# Shaping a minibinder against a siderophore-interacting protein

Picture a lysine on a loop beside a β-strand, its long hydrocarbon stem ending in a positive charge. It belongs to our target, a siderophore-interacting protein from Bacteriovoracales. Every structure and binding effect we discuss is computed, and nothing has been measured.

Here is the target: MLAGPGPRKIYDFPQTDYLMFCDLTSINAVRAYLNLVPESATGKAIIFVPTLEDIQKLPTRSRISIEFITEDSDDLYAKHAMNYTELSSKTIVFAGGEHHKVMALRNFLFKEKELPQDNVFISSYWKRGMNDEEFRKEKKANRSS

Here is our 77-residue starting binder: MDIKIVSSLEDALRLSEEENSAIALLPPDDNGKYEAKLVWRDPDDPTNVIIATVKADSKEEAVRLLKEVKERLDAQQ

That lysine is the target's Lys57. The binder's third strand pairs with the target's backbone at Ile66 and Phe68, while its second helix covers the target's Leu52, Glu53, Ile55 and Gln56. A script picks the mutations, applying each set to the running best.

## 1. K37V/I50L

The binder's Lys37, on strand 2, forms a salt bridge with the target's Glu67, and Ile50, on strand 3, rests against the target's Lys57 and Phe68. K37V/I50L likely makes a looser binder, so we keep the starting design.

Val37 has no lasting contact, Leu50 trades Lys57 for the target's Ile55, and the binder's Thr53 loses its hydrogen bond to Glu67. Either mutation could be responsible.

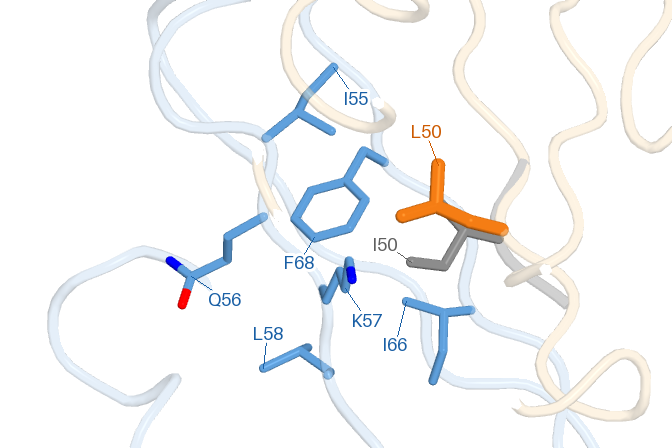
I50L near the target's Ile55, Lys57 and Phe68, with the old side chain gray, the new one orange and target residues blue. In every panel, a dashed line is a polar contact in that particular model; the text goes by what most predictions agree on, which may be fewer bonds.

## 2. D45F/A52P

The binder's loop residue Asp45 grazes the target's Thr60, and Ala52, on strand 3, grazes the target's Ile55 and Phe68. With D45F/A52P, the predicted interaction is reinforced, and this becomes the running best.

Pro52 settles against Ile55, while Phe45 only brushes Thr60 and Arg61. The binder's Asn48 now engages the target's loop, although Lys37 and Thr53 let go of Glu67. Better nonpolar fit may explain the gain, but we cannot divide the credit.

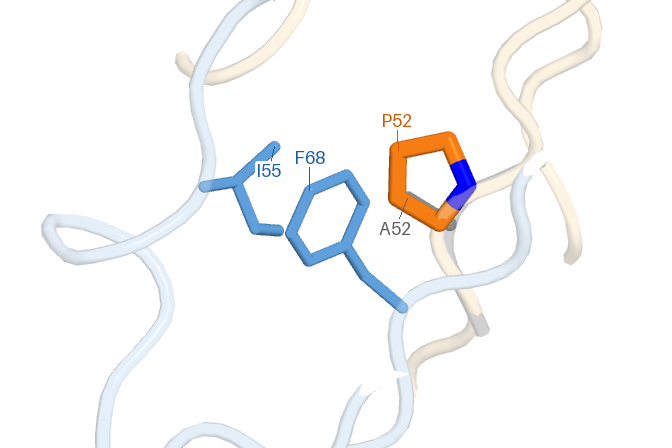
A52P beside the target's Ile55 and Phe68.

## 3. P52Y/R72F

The binder's Pro52 sits against the target's Ile55. Arg72, on helix 2, touches the target's Glu53 and hydrogen-bonds to its Leu52 backbone. With P52Y/R72F included, the binder is expected to fall far short of the running best.

No reliable bound arrangement emerges, so there are no contacts to read. Tyrosine may simply be too large for proline's space, though Phe72 is also a suspect.

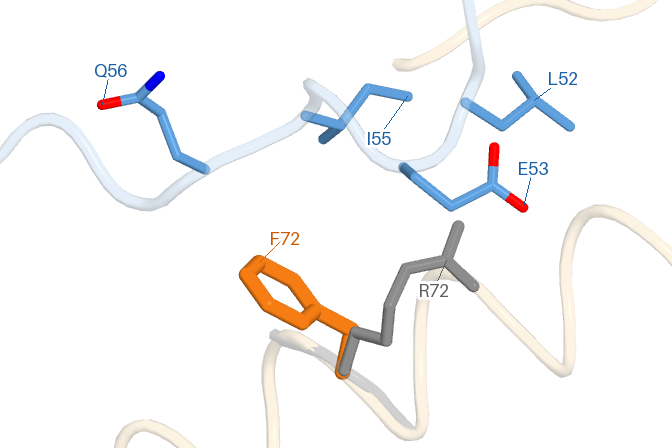
R72F, laid onto the earlier design's pose, near the target's Leu52, Glu53 and Ile55.

## 4. N48A

The binder's loop residue Asn48 lies against the target's Pro59 and Thr60 and hydrogen-bonds to its Leu58 backbone. N48A likely makes a tighter binder, and we carry it forward.

Alanine hardly reaches the target, but look at its neighbours. Phe45 now rests on Pro59 and Thr60, and Thr47 bonds to the target's Arg61 backbone. A small, nonpolar side chain seems to let the whole loop sit better.

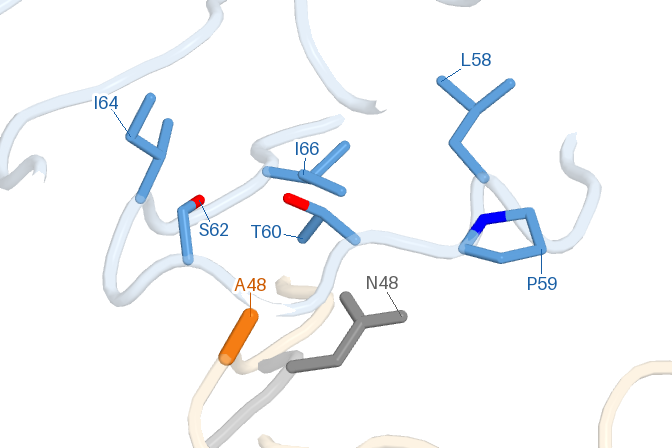
N48A among the target's Leu58, Pro59, Thr60, Ser62 and Ile64.

## 5. D44K

Asp44, in the same binder loop, has no persistent contact with the target. Under D44K, the modelled interaction is essentially undisturbed, and we keep aspartate.

Lysine finds no partner either, which probably explains why reversing the charge matters so little. A new contact between the binder's Leu73 and the target's Lys57 brings no evident gain.

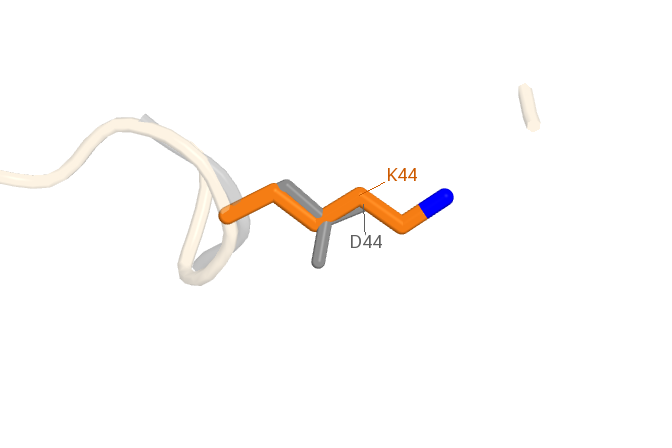
D44K, with no target residue close enough to draw.

## 6. S21A/W40Y

The binder's Ser21, on strand 1, is clear of the target, while Trp40, on strand 2, leans on the target's Lys57. With S21A/W40Y, the binder is predicted to outbind the running best, and it takes over that role.

Tyr40 still offers the lysine an aromatic ring, and Ala21 stays out of contact. The binder's Leu73 leaves the target's Ile55 and gains a backbone hydrogen bond to Lys57. A smaller ring may let the helix resettle, but neither mutation is tested alone.

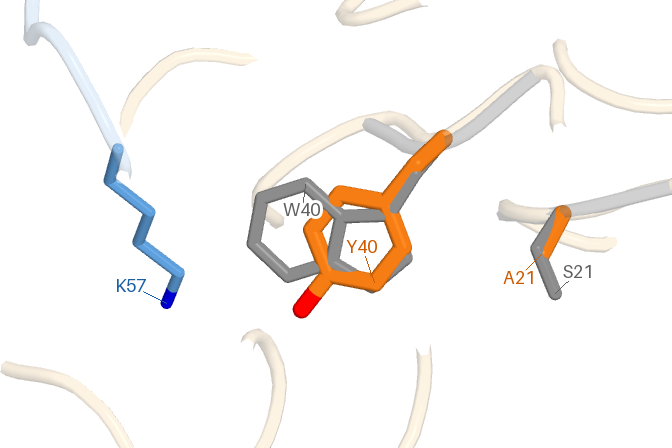
S21A/W40Y, shown with the target's Lys57.

## 7. T53V

The binder's Thr53, on strand 3, pairs backbone to backbone with the target's Phe68. T53V likely makes a far looser binder, and we set it aside.

The model finds no trustworthy pose. Valine has nearly threonine's shape, so we might suspect the missing hydroxyl. Yet that group has no steady target partner in the running best, and the contacts leave this result unexplained.

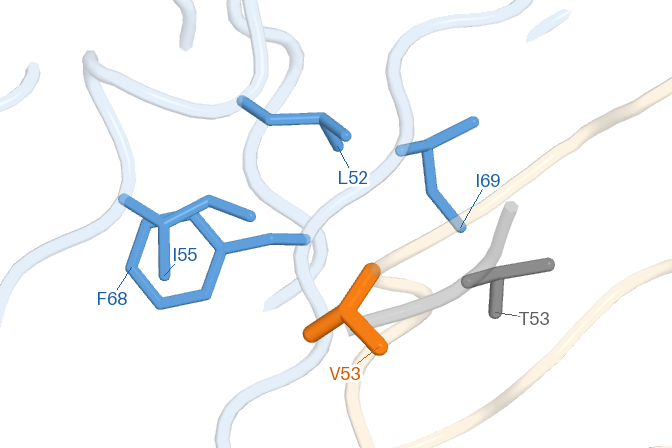
T53V, laid onto the earlier design's pose, near the target's Phe68 and Ile69.

## 8. D42L

The binder's loop residue Asp42 lies against the target's Lys57 and forms a salt bridge with it. D42L undermines the predicted interaction, so aspartate stays.

Leucine touches both Lys57 and Pro59, while the binder's Phe45 slips off the target's Thr60. Nonpolar contact apparently cannot replace the charge pair.

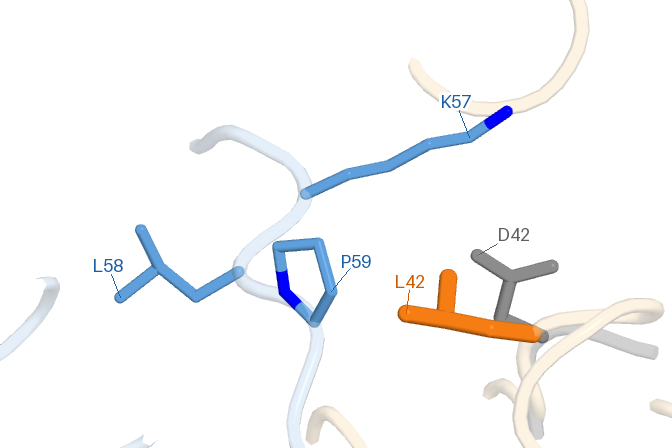
D42L beside the target's Lys57 and Pro59.

## 9. F45I

The binder's Phe45 spreads across the target's loop at Pro59, Thr60 and Arg61. Carrying F45I, the binder is expected to underperform the running best by a wide margin.

Isoleucine only skims Pro59 and Thr60, and the binder's Thr47 loses its bond to the Arg61 backbone. Being hydrophobic seems insufficient here: the surface probably needs the reach of a flat ring.

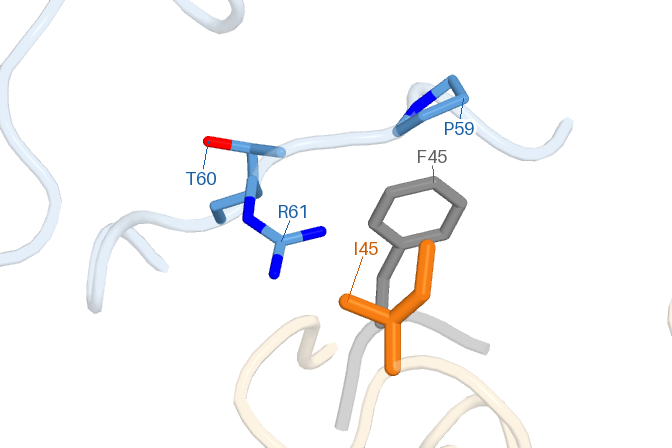
F45I facing the target's Pro59, Thr60 and Arg61.

## 10. Y40I/K55L

The binder's Tyr40 flanks the target's Lys57, and Lys55, on strand 3, forms a salt bridge with the target's Glu71. Y40I/K55L likely gives a much looser binder than the running best.

Leu55 still touches Glu71 but cannot pair with its charge. Ile40 falls out of contact, and the binder's Asp42 and Leu73 also release Lys57. These losses plausibly outweigh the polar contacts that its Lys37 and Arg72 gain.

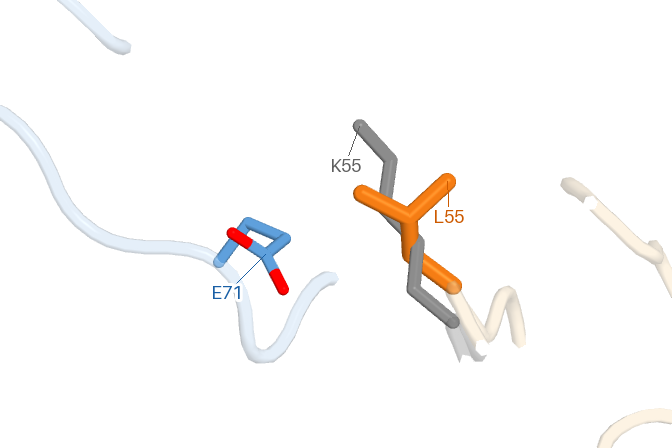
K55L beside the target's Glu71.

## 11. K55R/R72M

The binder's Lys55 pairs with the target's Glu71, while Arg72 lies against the target's Glu53. With K55R/R72M, the computed interaction is about unchanged, and we keep neither mutation.

Arg55 preserves the salt bridge, and Met72 reaches both Glu53 and Ile55 on the target. Position 55 seems to accept either positive residue, while position 72 may need no charge.

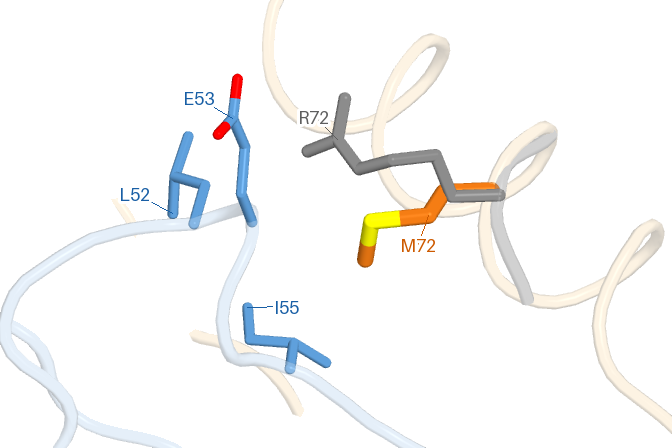
R72M near the target's Leu52, Glu53 and Ile55.

## 12. A48S/Q76N

The binder's Ala48 lightly touches the target's Thr60, Ser62 and Ile64. Gln76, just past helix 2, contacts the target's Gln56 and Lys57 and hydrogen-bonds to the backbone of its Ile55 and Lys57. With A48S/Q76N, the binder is predicted to trail the running best.

Ser48 gains a hydrogen bond to the Ile64 backbone, while the shorter Asn76 scarcely reaches Lys57. The lost reach could matter, or position 48 may disfavor polar groups, as asparagine already suggested.

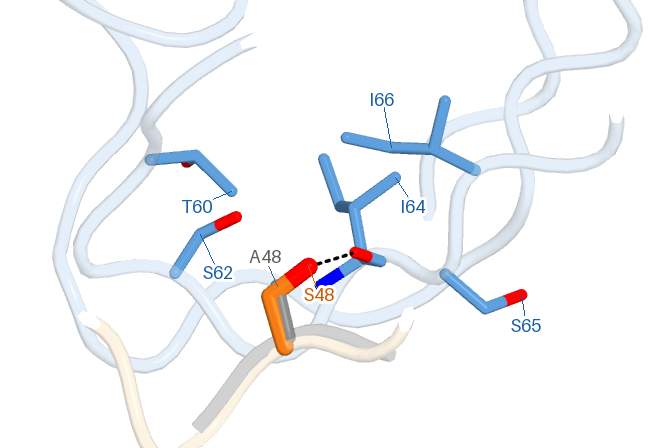
A48S near the target's Thr60, Ser62 and Ile64.

## 13. T47S/V49L

The binder's loop residue Thr47 hydrogen-bonds to the target's backbone at Arg61 and Ser62. Val49, on strand 3, touches the target's Ser65 and pairs with its Ile66. T47S/V49L likely makes the binder neither tighter nor looser, so the running best stands.

Serine keeps the hydroxyl and its bonds, and leucine keeps the backbone pairing. Those probably matter more than what is lost: position 49's contact with Ser65 and the binder's Phe45 contact with Arg61.

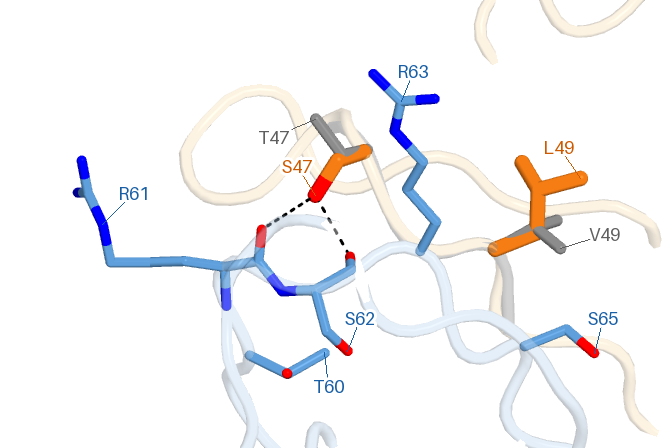
T47S/V49L alongside the target's Arg61, Ser62 and Ser65.

## 14. L73A/Q76A

Near the end of helix 2, the binder's Leu73 and Gln76 both touch the target's Gln56 and hydrogen-bond to its Lys57. L73A/Q76A leaves the predicted interaction much as it was, and we do not adopt it.

Neither alanine holds a contact, and the binder's Tyr40, Asp42 and Ile50 stop pressing against Lys57. Asp42's salt bridge survives, though, and new contacts with the target's Glu67 and Ile69 may compensate. The helix tip looks dispensable, which shifts suspicion in candidate 12 toward Ser48.

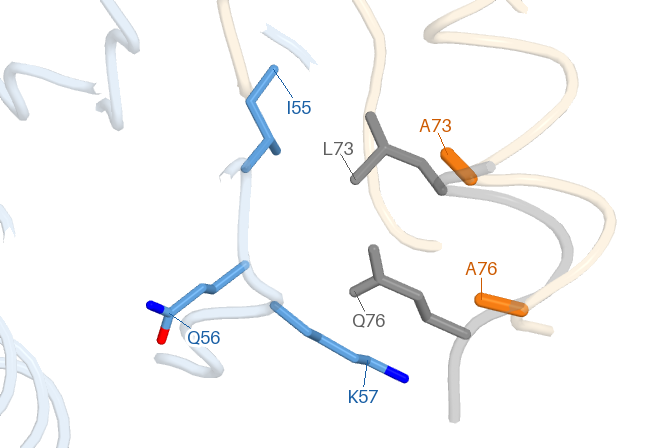
L73A/Q76A beside the target's Ile55, Gln56 and Lys57.

## 15. Y40A/I51R

The binder's Tyr40 meets the target's Lys57. Ile51, on strand 3, pairs with the target's backbone at Ile66 and Phe68 and touches its Glu67. With Y40A/I51R, the binder is expected to lag far behind the running best.

Ala40 loses contact. Arg51 forms a salt bridge with Glu67 but comes close to the target's like-charged Lys44, and the binder's positions 51 and 53 both lose their pairing with Phe68. A frayed strand is a plausible cause, though the missing ring may contribute.

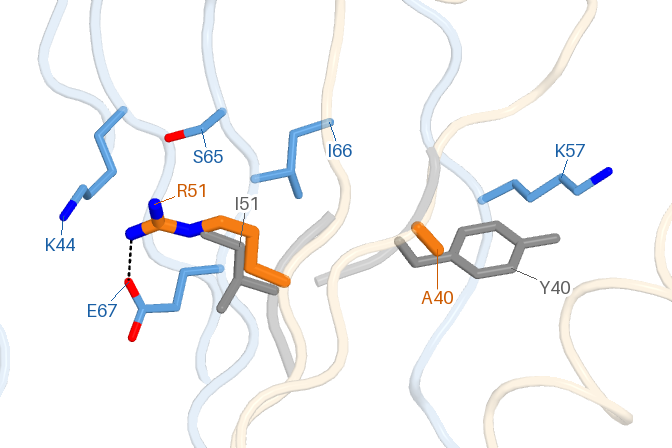
Y40A/I51R near the target's Lys44, Lys57, Ile66 and Glu67.

## 16. I51H/T53K

The binder's Ile51 and Thr53 both hydrogen-bond to the target's Phe68 backbone. I51H/T53K likely makes a far looser binder, and we discard it.

His51 retains the target's Ile66 and Glu67, but Lys53 makes only glancing contacts, and the Phe68 pairing disappears again. Isoleucine and threonine are β-branched and favor strands, so replacing both may weaken this edge.

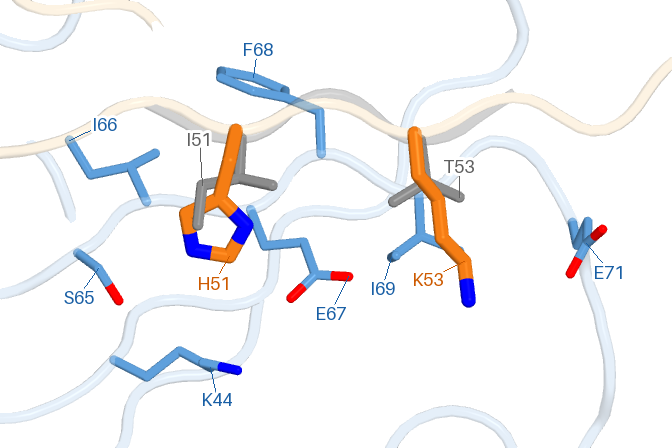
I51H/T53K along the target's Ile66, Glu67, Phe68 and Ile69.

## 17. K55R/V69K

The binder's Lys55 pairs with the target's Glu71, and Val69, on helix 2, nestles against the target's Leu52 and Ile55. K55R/V69K severely undermines the modelled interaction, so the running best remains.

Arg55 keeps the salt bridge, as in candidate 11, which points us toward Lys69. It hydrogen-bonds to the backbone of Leu52 and Ile55 but gives up the nonpolar contact with Leu52. Putting a charge on this greasy patch probably costs more than those bonds repay.

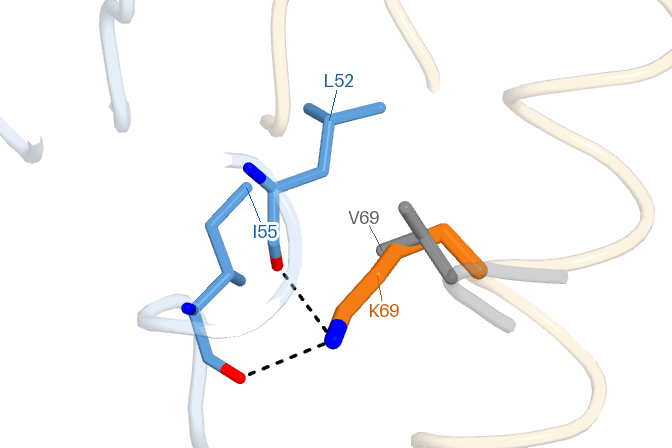
V69K against the target's Leu52 and Ile55.

## 18. L73F

The binder's Leu73 touches the target's Gln56 and makes a backbone hydrogen bond to its Lys57. With L73F, the binder is predicted to underperform the running best, and leucine stays.

The ring contacts more of the target, spanning Ile55 to Lys57. However, the binder's Val69 leaves the target's Leu52, and Tyr40 leaves Lys57. Since alanine is tolerated here in candidate 14, extra bulk may be nudging the helix out of place.

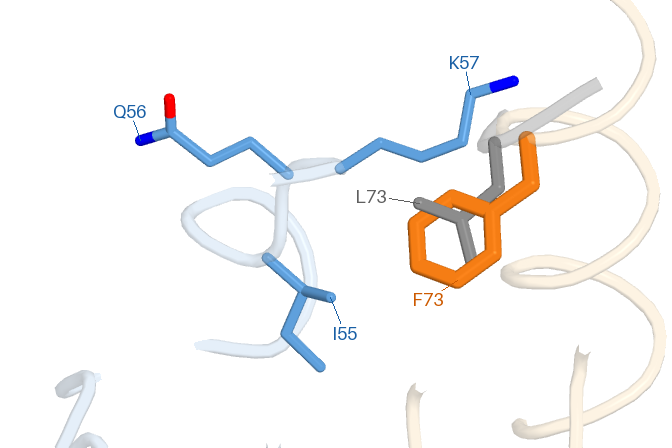
L73F beside the target's Ile55, Gln56 and Lys57.

## What this target wants

The overall best is candidate 6, carrying S21A/W40Y/D45F/N48A/A52P. It has a confidently modelled interface and is predicted to bind far better than our starting design.

Here is its sequence: MDIKIVSSLEDALRLSEEENAAIALLPPDDNGKYEAKLVYRDPDFPTAVIIPTVKADSKEEAVRLLKEVKERLDAQQ

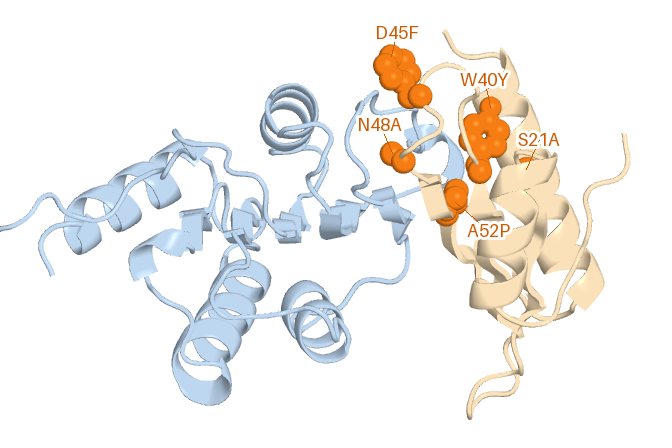
The final complex, with the target pale blue, the binder pale orange and the side chains that differ from the start as orange spheres.

The predictions favor a binder whose strand, from position 49 to 53, stays paired with the target's Ile66 and Phe68. That means keeping Ile51 and Thr53, with compact Pro52 against the target's Ile55. Around the target's Lys57, they favor a negative charge at binder position 42 and probably an aromatic ring at 40.

In the binder's loop, they favor phenylalanine at 45, a hydroxyl at 47 and alanine at 48. Position 69 appears to need a nonpolar side chain for the target's Leu52 and Ile55, and a positive residue at 55 suits the target's Glu71. Binder positions 44, 72 and 76 look more forgiving.

The predictions argue against bulk at 73 and perhaps 52, charge at 69, and anything that frays the paired strand. As several candidates suggest, a new hydrogen bond or salt bridge offers little when the surrounding fit gives way.